The target is a GYD domain-containing protein from a Betaproteobacteria bacterium.

Target sequence: MPLYVVQMFYATLKESAPLVAEAKSAVAALSKNDFILMGFGEHTSAIAFVSNEPEANMTAQFGRIRGDRFSLVAFEAAWFLGGNLPKPASDWLERHKPSPFKGG

Starting minibinder sequence: MTRRERRRFARELRRAFRRLLRRFGASRLRTRRFQRAVKRMVDRVAARFGVPAFNLLLARSPDGREVTLFVILPEPDGSNYVISITIRLS

Predicted starting complex, target first:
């Protein structure tokens, strides 16, 4: 099942809660509740999720809500574990980490 | 880490990540060699800033024109802090 990340953008952390709530609602529907909130930064946050929904449907959903505040990214990544992160988030990401791409 | 220290950490990560992208080029982003180089770069910068633990995630935008490095740090209250570094490839 493909792995996606949606980024949320905000001017201040104070503004993040309603935006994150909207993103969580959309992601829950798209992923059948199989997602993890990656955390909060000063101006951005991100949710990782898995979904079989067409990418176009996801783009439309986030665009309809607050298109200038969301960015959907396709997942091409290496996952590196560098310490003692909270187990639920670390375990979720480890279960869904993308395979290393073959070839150079 | 204070807010100011996090900003400095993020700035240094951005500089180093951009340098790696220039050296490897866009065609090499999916290779294990590039991914290990990113991990080694983040380890080095994290050590300089006293960051003992983190998770990494690389993502590419749907149009393929941007790459984002996520660095996820634990907070003392058990939450996560996310640093996001996006570089345009063209």
């Amino acid at each position: 099942m493909p792995l996606y990340v949606v980024q949320m953008f905000y001017a201040t952390l104070k503004e993040s809660a309603p935006l994150v709530a909207e993103a969580k609602s959309a992601v829950a529907a798209l992923s059948k509740n199989d997602f993890i909130l990656m955390g909060f930064g000063e101006h951005t946050s991100a949710i990782a999720f898995v979904s079989n929904e067409p990418e176009a449907n996801m783009t439309a959903q986030f665009g309809r809500i607050r298109g200038d505040r969301f960015s959907l990214v396709a997942f091409e990544a290496a996952w590196f574990l560098g310490g003692n992160l909270p187990k639920p988030a670390s375990d979720w990401l480890e279960r869904h980490k993308p395979s290393p791409f073959k070839g150079g | 880490m204070t807010r100011r220290e996090r900003r400095r950490f993020a700035r240094e990560l951005r500089r180093a990540f951009r340098r790696l992208l220039r050296r490897f080029g866009a065609s090499r982003l999916r290779t294990r060699r590039f991914q290990r180089a990113v991990k080694r770069m983040v380890d080095r910068v994290a050590a300089r800033f006293g960051v003992p633990a983190f998770n990494l995630l690389l993502a590419r935008s749907p149009d393929g024109r941007e790459v984002t490095l996520f660095v996820i740090l634990p907070e003392p209250d058990g939450s996560n802090y996310v640093i996001s570094i996006t570089i345009r490839l063209s």

All the structures and changes in binding described here were predicted by computation, and none was measured.

The first design combined L58W and R60N in the binder's first strand with P62V in the following loop. It was predicted to bind far worse than the start. L58 had made a backbone hydrogen bond with the target's A77, R60 had bonded to the backbone of target A74 and formed a salt bridge with E76, and P62 had rested against target L72. The variant could not be placed reliably, and no single swap could be blamed. The starting design remained the current lead.

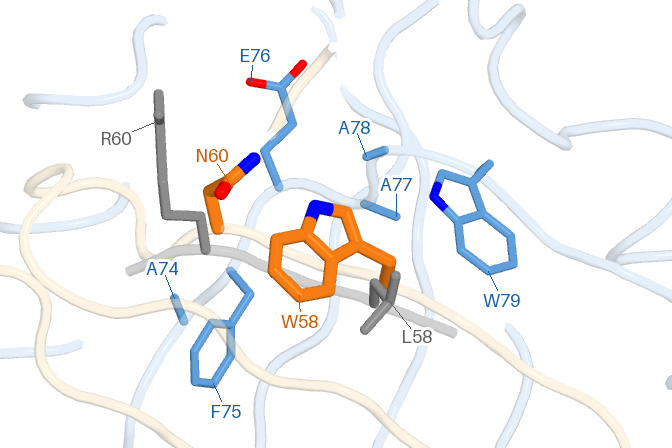
L58W and R60N beside target residues A74 to W79, with old side chains gray, new ones orange and the target's residues blue. These views use one predicted model apiece and draw its polar contacts as dashes; the text goes by what most predictions agree on, which may be fewer bonds.

Next came R32M in the second helix, with R60D and S61Y in the first strand. Predicted binding fell sharply. R32 and S61 had only grazed the target, whereas R60 had paired with its E76. Aspartate would set one negative charge near another, a plausible cost, but the model gave no dependable complex and the three effects could not be separated.

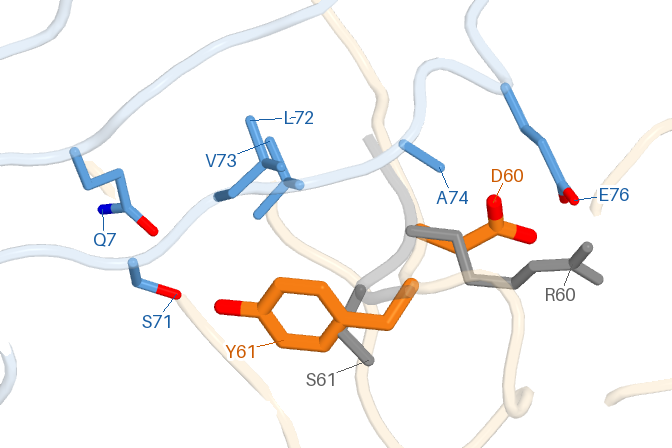
R60D and S61Y, laid onto the earlier pose, near the target's V73, A74 and E76.

V82L, in the third strand, was predicted to bind far better. Valine had lain against the target's M38 and G39 and made a backbone hydrogen bond with F40. Leucine kept all of this and also packed against F40, S45 and A46, suggesting that its longer side chain filled space valine could not reach.

The pose shifted too. The binder's first strand slid along the target, so that L56 paired with target L81 instead of F80, and L58 with W79 instead of A77. Binder R60 lost its backbone bond to A74, while Q35 and V38 in the second helix came against target L81. This design became the current lead.

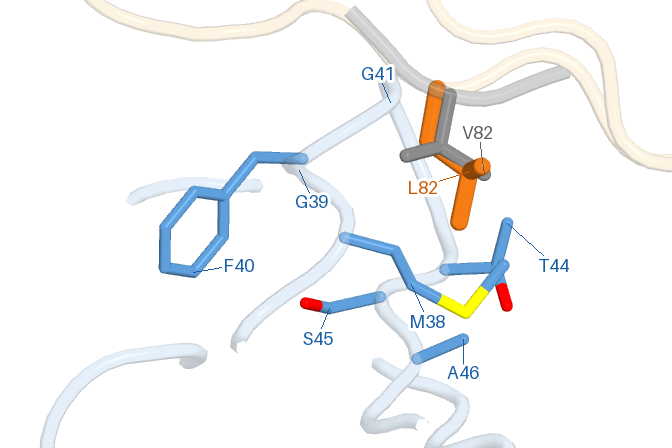
V82L among the target's M38, G39, F40, S45 and A46.

With F54W, L58Y and L82I together, the prediction was much worse. F54, in the loop before the first strand, had bonded to the backbone of target N84, and L58 had lain against target W79 and L81. The larger aromatic rings may have crowded these sites, or isoleucine, which branches near the backbone as valine does, may have lost leucine's fit. Without a trustworthy pose, both remained guesses.

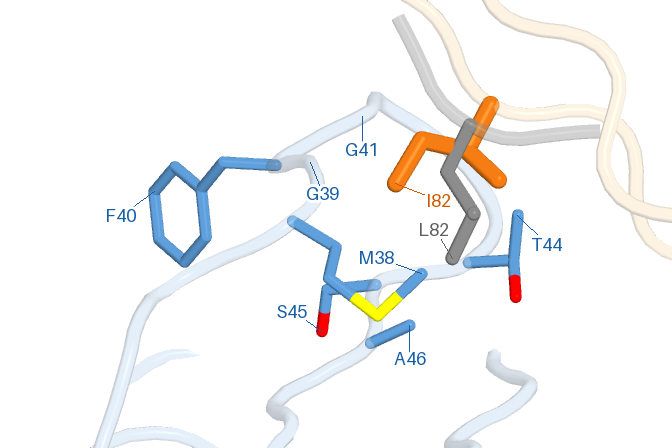
L82I beside the target's M38 to G41 and T44 to A46.

A design carrying Q35M in the second helix and N55D and R60L in the first strand was predicted to bind better. M35 retained glutamine's contacts with target W79 and L81 and reached F101, a greasy neighborhood that should suit methionine. D55 kept asparagine's contacts with target F80, L85 and the G83 backbone, adding contact with G82 and a hydrogen bond to S90. L60 made a backbone hydrogen bond with target E76, where the arginine had been only loosely engaged since the shift. Any of these could have helped, and all three were carried into the current lead.

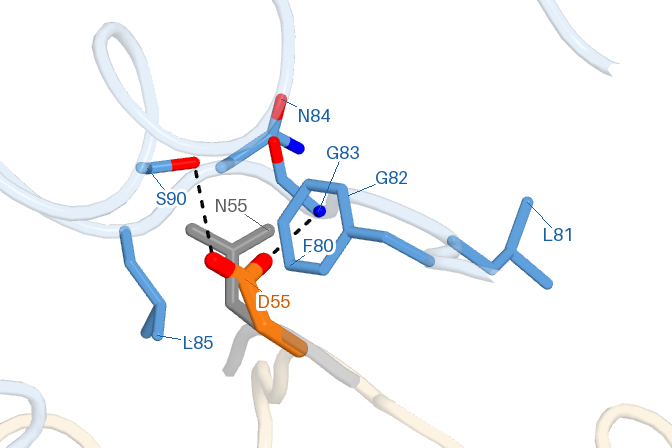
N55D near the target's F80, G82, G83, L85 and S90.

L57E, in the first strand, brought a large drop in predicted binding. Leucine had sat against the target's V5 and F80, and the variant found no convincing placement. Burying a carboxylate among nonpolar groups means stripping away its water with little in return, which was the likely difficulty.

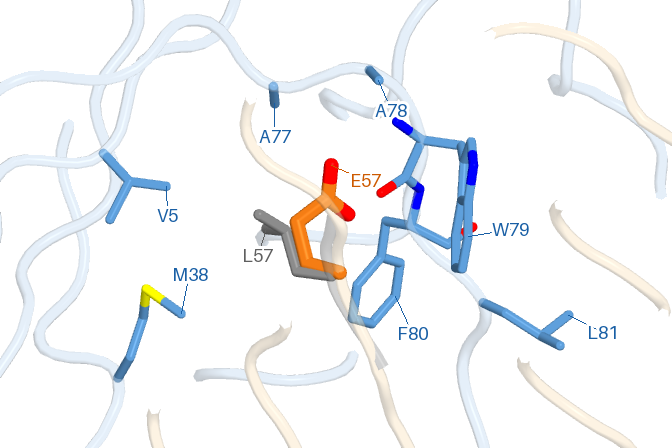
L57E, laid onto the earlier pose, near the target's V5 and F80.

The N80D design, altered in the third strand, was predicted to bind worse. Its backbone pairing with target F40 survived, but the side-chain hydrogen bond to the backbone of target M38 disappeared, and some contacts around target W79 were lost as others formed. Asparagine can donate a hydrogen bond to a carbonyl and charged aspartate cannot, so the missing donor probably mattered.

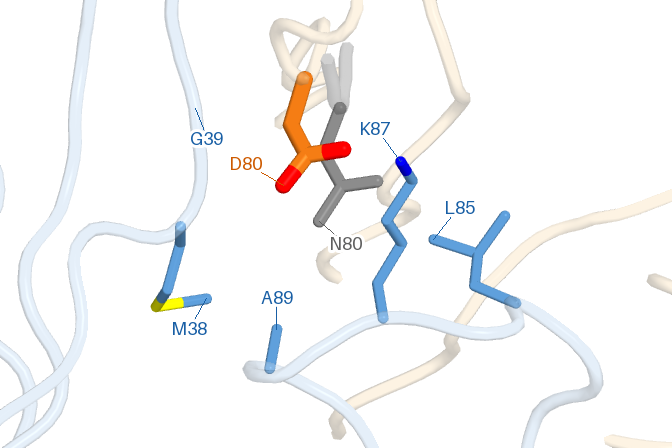
N80D near the target's M38, G39 and K87.

F70K, in the second strand, was much worse in the prediction. The phenylalanine ring had covered the target's V5, Q7 and M38. No reliable complex emerged with lysine, presumably because a flexible, charged chain was a poor substitute for a flat ring on this largely nonpolar patch.

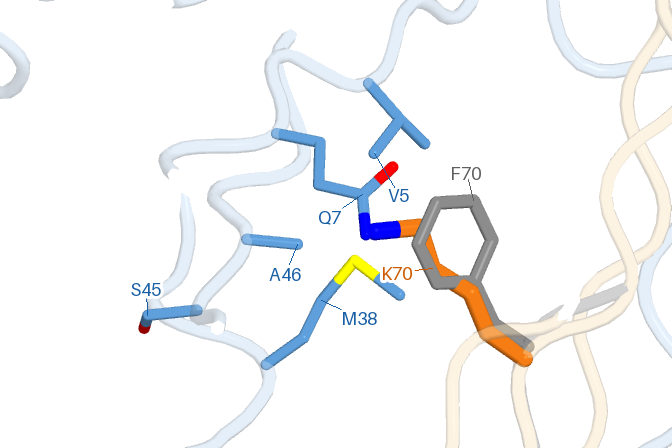
F70K, laid onto the earlier pose, facing the target's V5, Q7 and M38.

After L60M, computed binding was far weaker. The backbone hydrogen bond to target E76 was gone, and methionine merely brushed the stretch from A74 to A77. Binder L29, F34 and V38 also lost contact with target W79. The strand pairing seemed to have loosened, though the contacts did not explain why so conservative a swap had this effect.

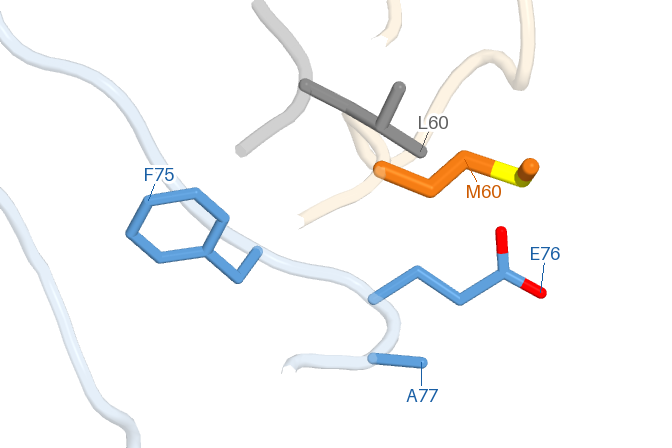
L60M alongside the target's F75, E76 and A77.

D55L was also predicted to bind far worse, and its position on the target was uncertain. Aspartate had hydrogen-bonded to the target's S90 and G83 backbone while touching F80 and L85. Leucine could offer the nonpolar contact but no side-chain hydrogen bonds. Since asparagine had also been accommodated here, the site appeared to prefer a small polar group.

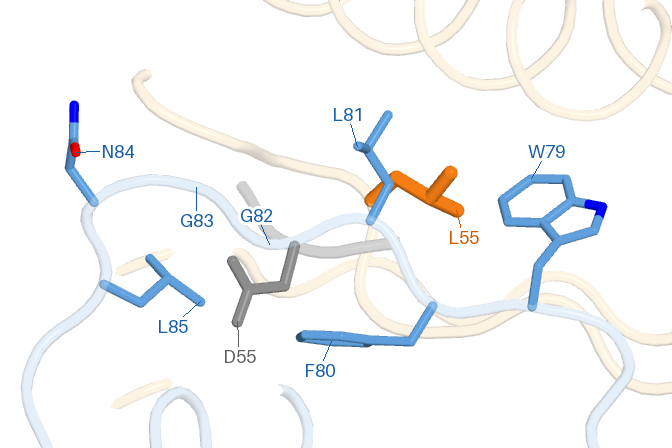
D55L, laid onto the earlier pose, beside target residues W79 to L85.

Combining M35W, I72W and L82A lowered predicted binding greatly. M35 had nestled against target W79, L81 and F101, I72 in the second strand against target M38 and L85, and L82 against the surface around target F40 and A46. The tryptophans may have been too bulky, and alanine would have given up leucine's reach. With three swaps and no credible pose, the cause stayed open.

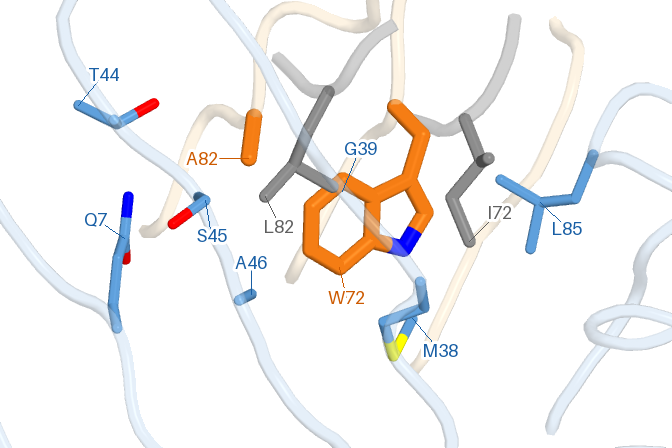
L82A and I72W near the target's M38, S45, A46 and L85.

L56S, in the first strand, was predicted to bind much worse. Serine nevertheless kept both the backbone hydrogen bond and the packing that leucine had with target L81. The losses lay elsewhere: the bonds from binder L29 to target W79, from R30 to E76 and from R32 to P100. Leucine may have helped hold the neighboring loop and helix in position, but the local contacts did not account for the result.

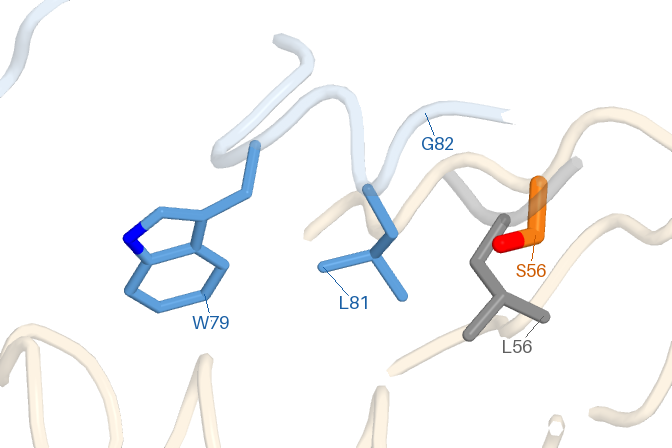
L56S next to the target's W79, L81 and G82.

For L57A, the model gave far weaker binding. It could not settle on a complex once the leucine against target V5 and F80 was trimmed to a methyl group. Alanine carries no charge, so this result and L57E together suggested that the position needed nonpolar bulk, and that avoiding charge was not enough.

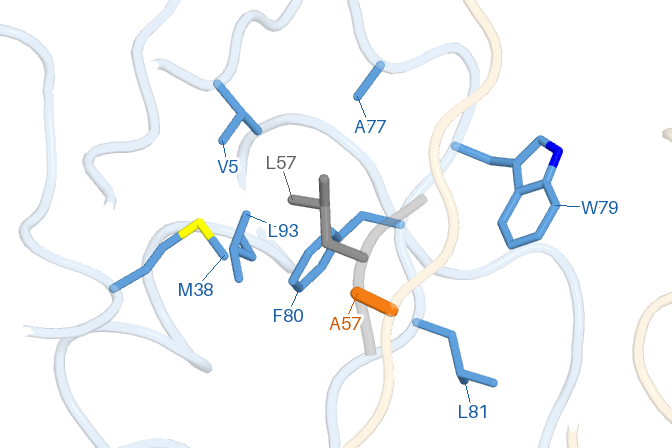
L57A near the target's V5, A77 and F80.

L56K produced a steep fall in predicted binding. Unlike serine, lysine lost the backbone hydrogen bond to target L81 and only skimmed F80 to G82. The salt bridges from binder R7 to target E42 and from R30 to E76 also vanished. Both a short polar residue and a long charged one had now fared poorly, pointing to a need for hydrophobic character.

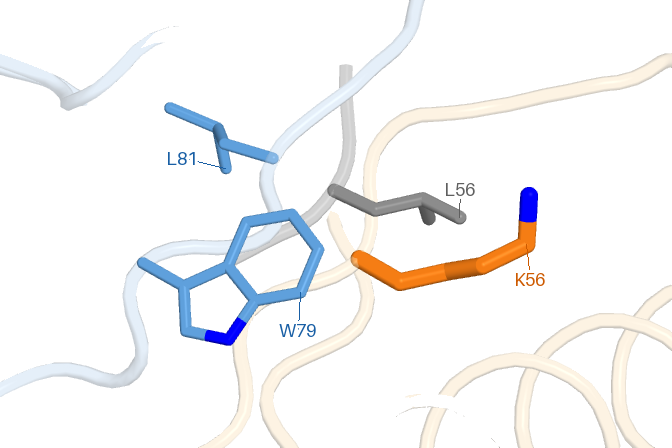
L56K beside the target's W79 and L81.

P62L, in the loop after the first strand, was predicted to bind far better. Proline had hardly reached the target's E55 and A74. Leucine packed against both, as well as Y4, F75 and E76, and formed a backbone hydrogen bond with A74. Proline lacks a backbone NH and restricts the chain's shape, so replacing it probably let the strand pairing extend while adding a useful side chain. Binder R30 and L57 also gained contacts with target A78 and A77 respectively, although R32 lost its bond to target P100. This became the current lead.

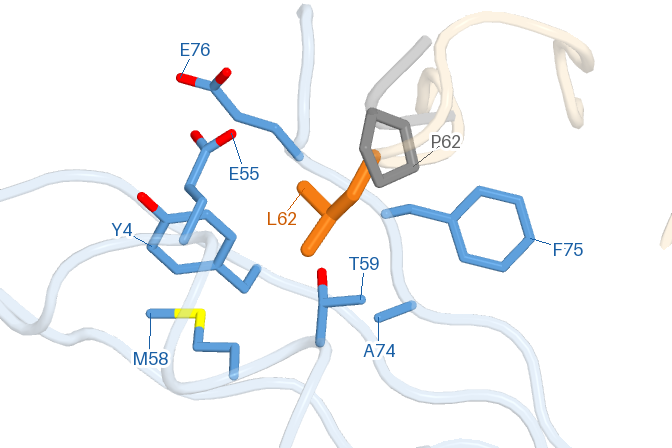
P62L among the target's Y4, E55, A74, F75 and E76.

L56K was then tried on this new background, and predicted binding was again far worse. Leucine had maintained its backbone bond with target L81, whereas the lysine variant had no dependable pose. The added contacts at position 62 evidently did not compensate.

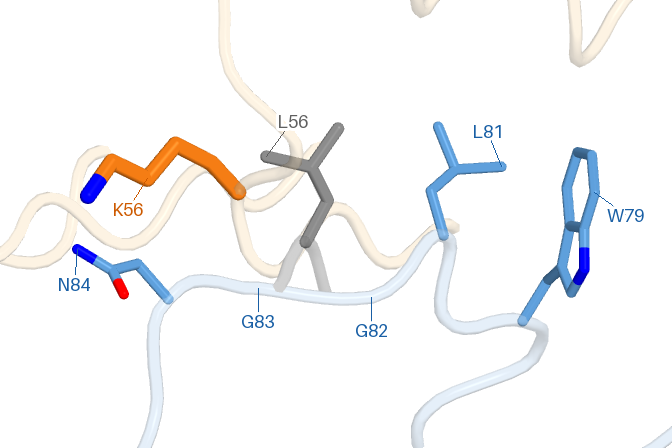
L56K near the target's W79 and L81 to N84.

S79D, in the third strand, left predicted binding about the same. Serine had been at the fringe of target K87, and aspartate lay against target L37 and F40. Binder P74 and N80 gained contact with K87, but I72 lost target M38 and F54 lost its backbone bond to G83. These gains and losses may have cancelled, and the swap was not kept.

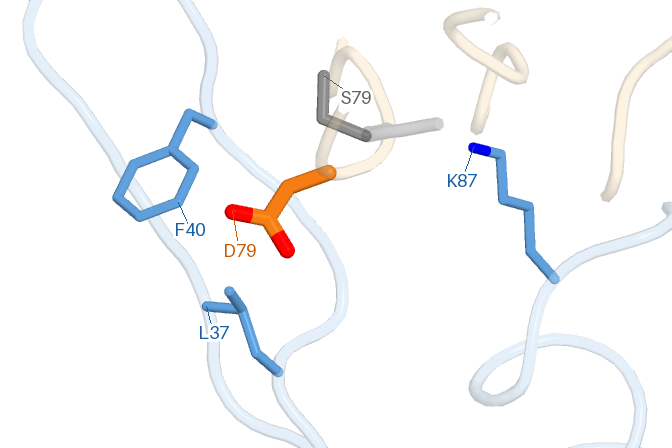
S79D near the target's L37, F40 and K87.

With E75L, in the second strand, the prediction was essentially unchanged. Glutamate and leucine each made only glancing contact with target K87, so the side chain probably contributed little either way. The current lead stayed as it was.

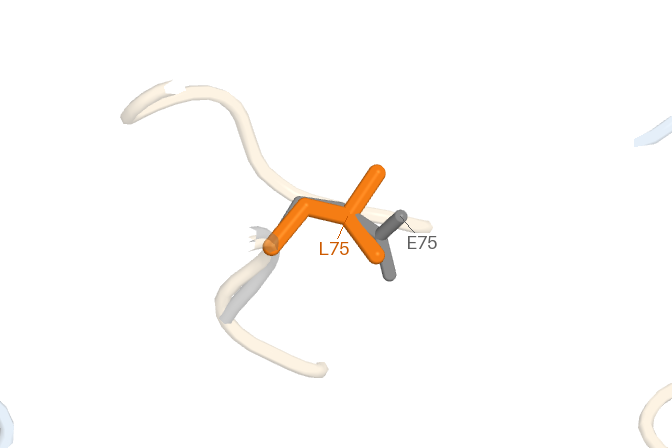
E75L, with no target residue close enough to be drawn.

R36N, in the second helix, made no appreciable difference to predicted binding. Neither residue touched the target consistently, and the loss of a hydrogen bond from binder R32 to target G104 had no evident cost. This swap was also left out.

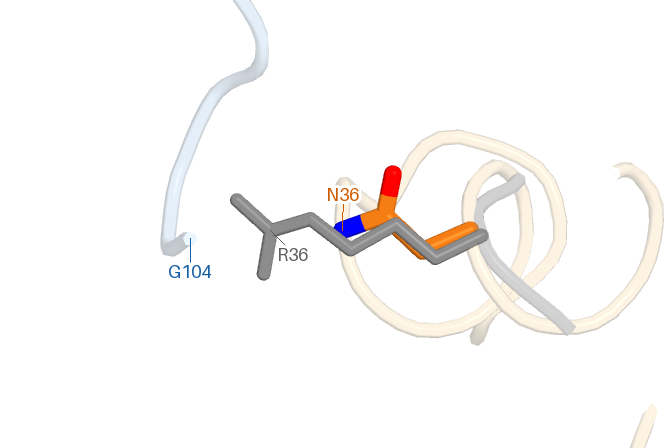
R36N with the target's G104.

The best design overall carried Q35M, N55D, R60L, P62L and V82L. It was predicted to bind far better than the start, with a confidently modelled interface.

Final sequence: MTRRERRRFARELRRAFRRLLRRFGASRLRTRRFMRAVKRMVDRVAARFGVPAFDLLLALSLDGREVTLFVILPEPDGSNYLISITIRLS

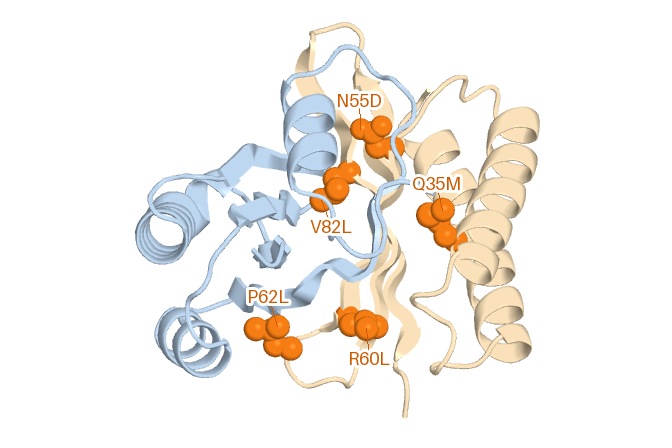
The final complex, with the target pale blue, the binder pale orange and the side chains that differ from the start shown as orange spheres.

For this target, the predictions favored backbone pairing along two stretches: binder residues 54 to 62 against target A74 to G83, and binder N80 and L82 against target F40. The clearest gains came from leucines at these pairings, L82 reaching target S45 and A46, and L62 reaching Y4 and F75. The models also preferred substantial nonpolar side chains at binder positions 56, 57 and 70, with L57 and F70 both meeting target V5, and leucine over methionine at 60. M35 suited the target's W79, L81 and F101, though its benefit was never isolated.

Polar groups were favored where they had specific partners: a small hydrogen-bonding residue at binder position 55, near target G83 and S90, and an amide at 80 for the M38 backbone. Salt bridges to target E42 and E76 were present in the final model, while binder positions 36, 75 and 79 tolerated the swaps tried. The predictions argued against charge at 56, 57, 70 or 80, shrinking the side chain at 56 or 57, leucine at 55, and proline at 62, where the strand pairing could otherwise continue.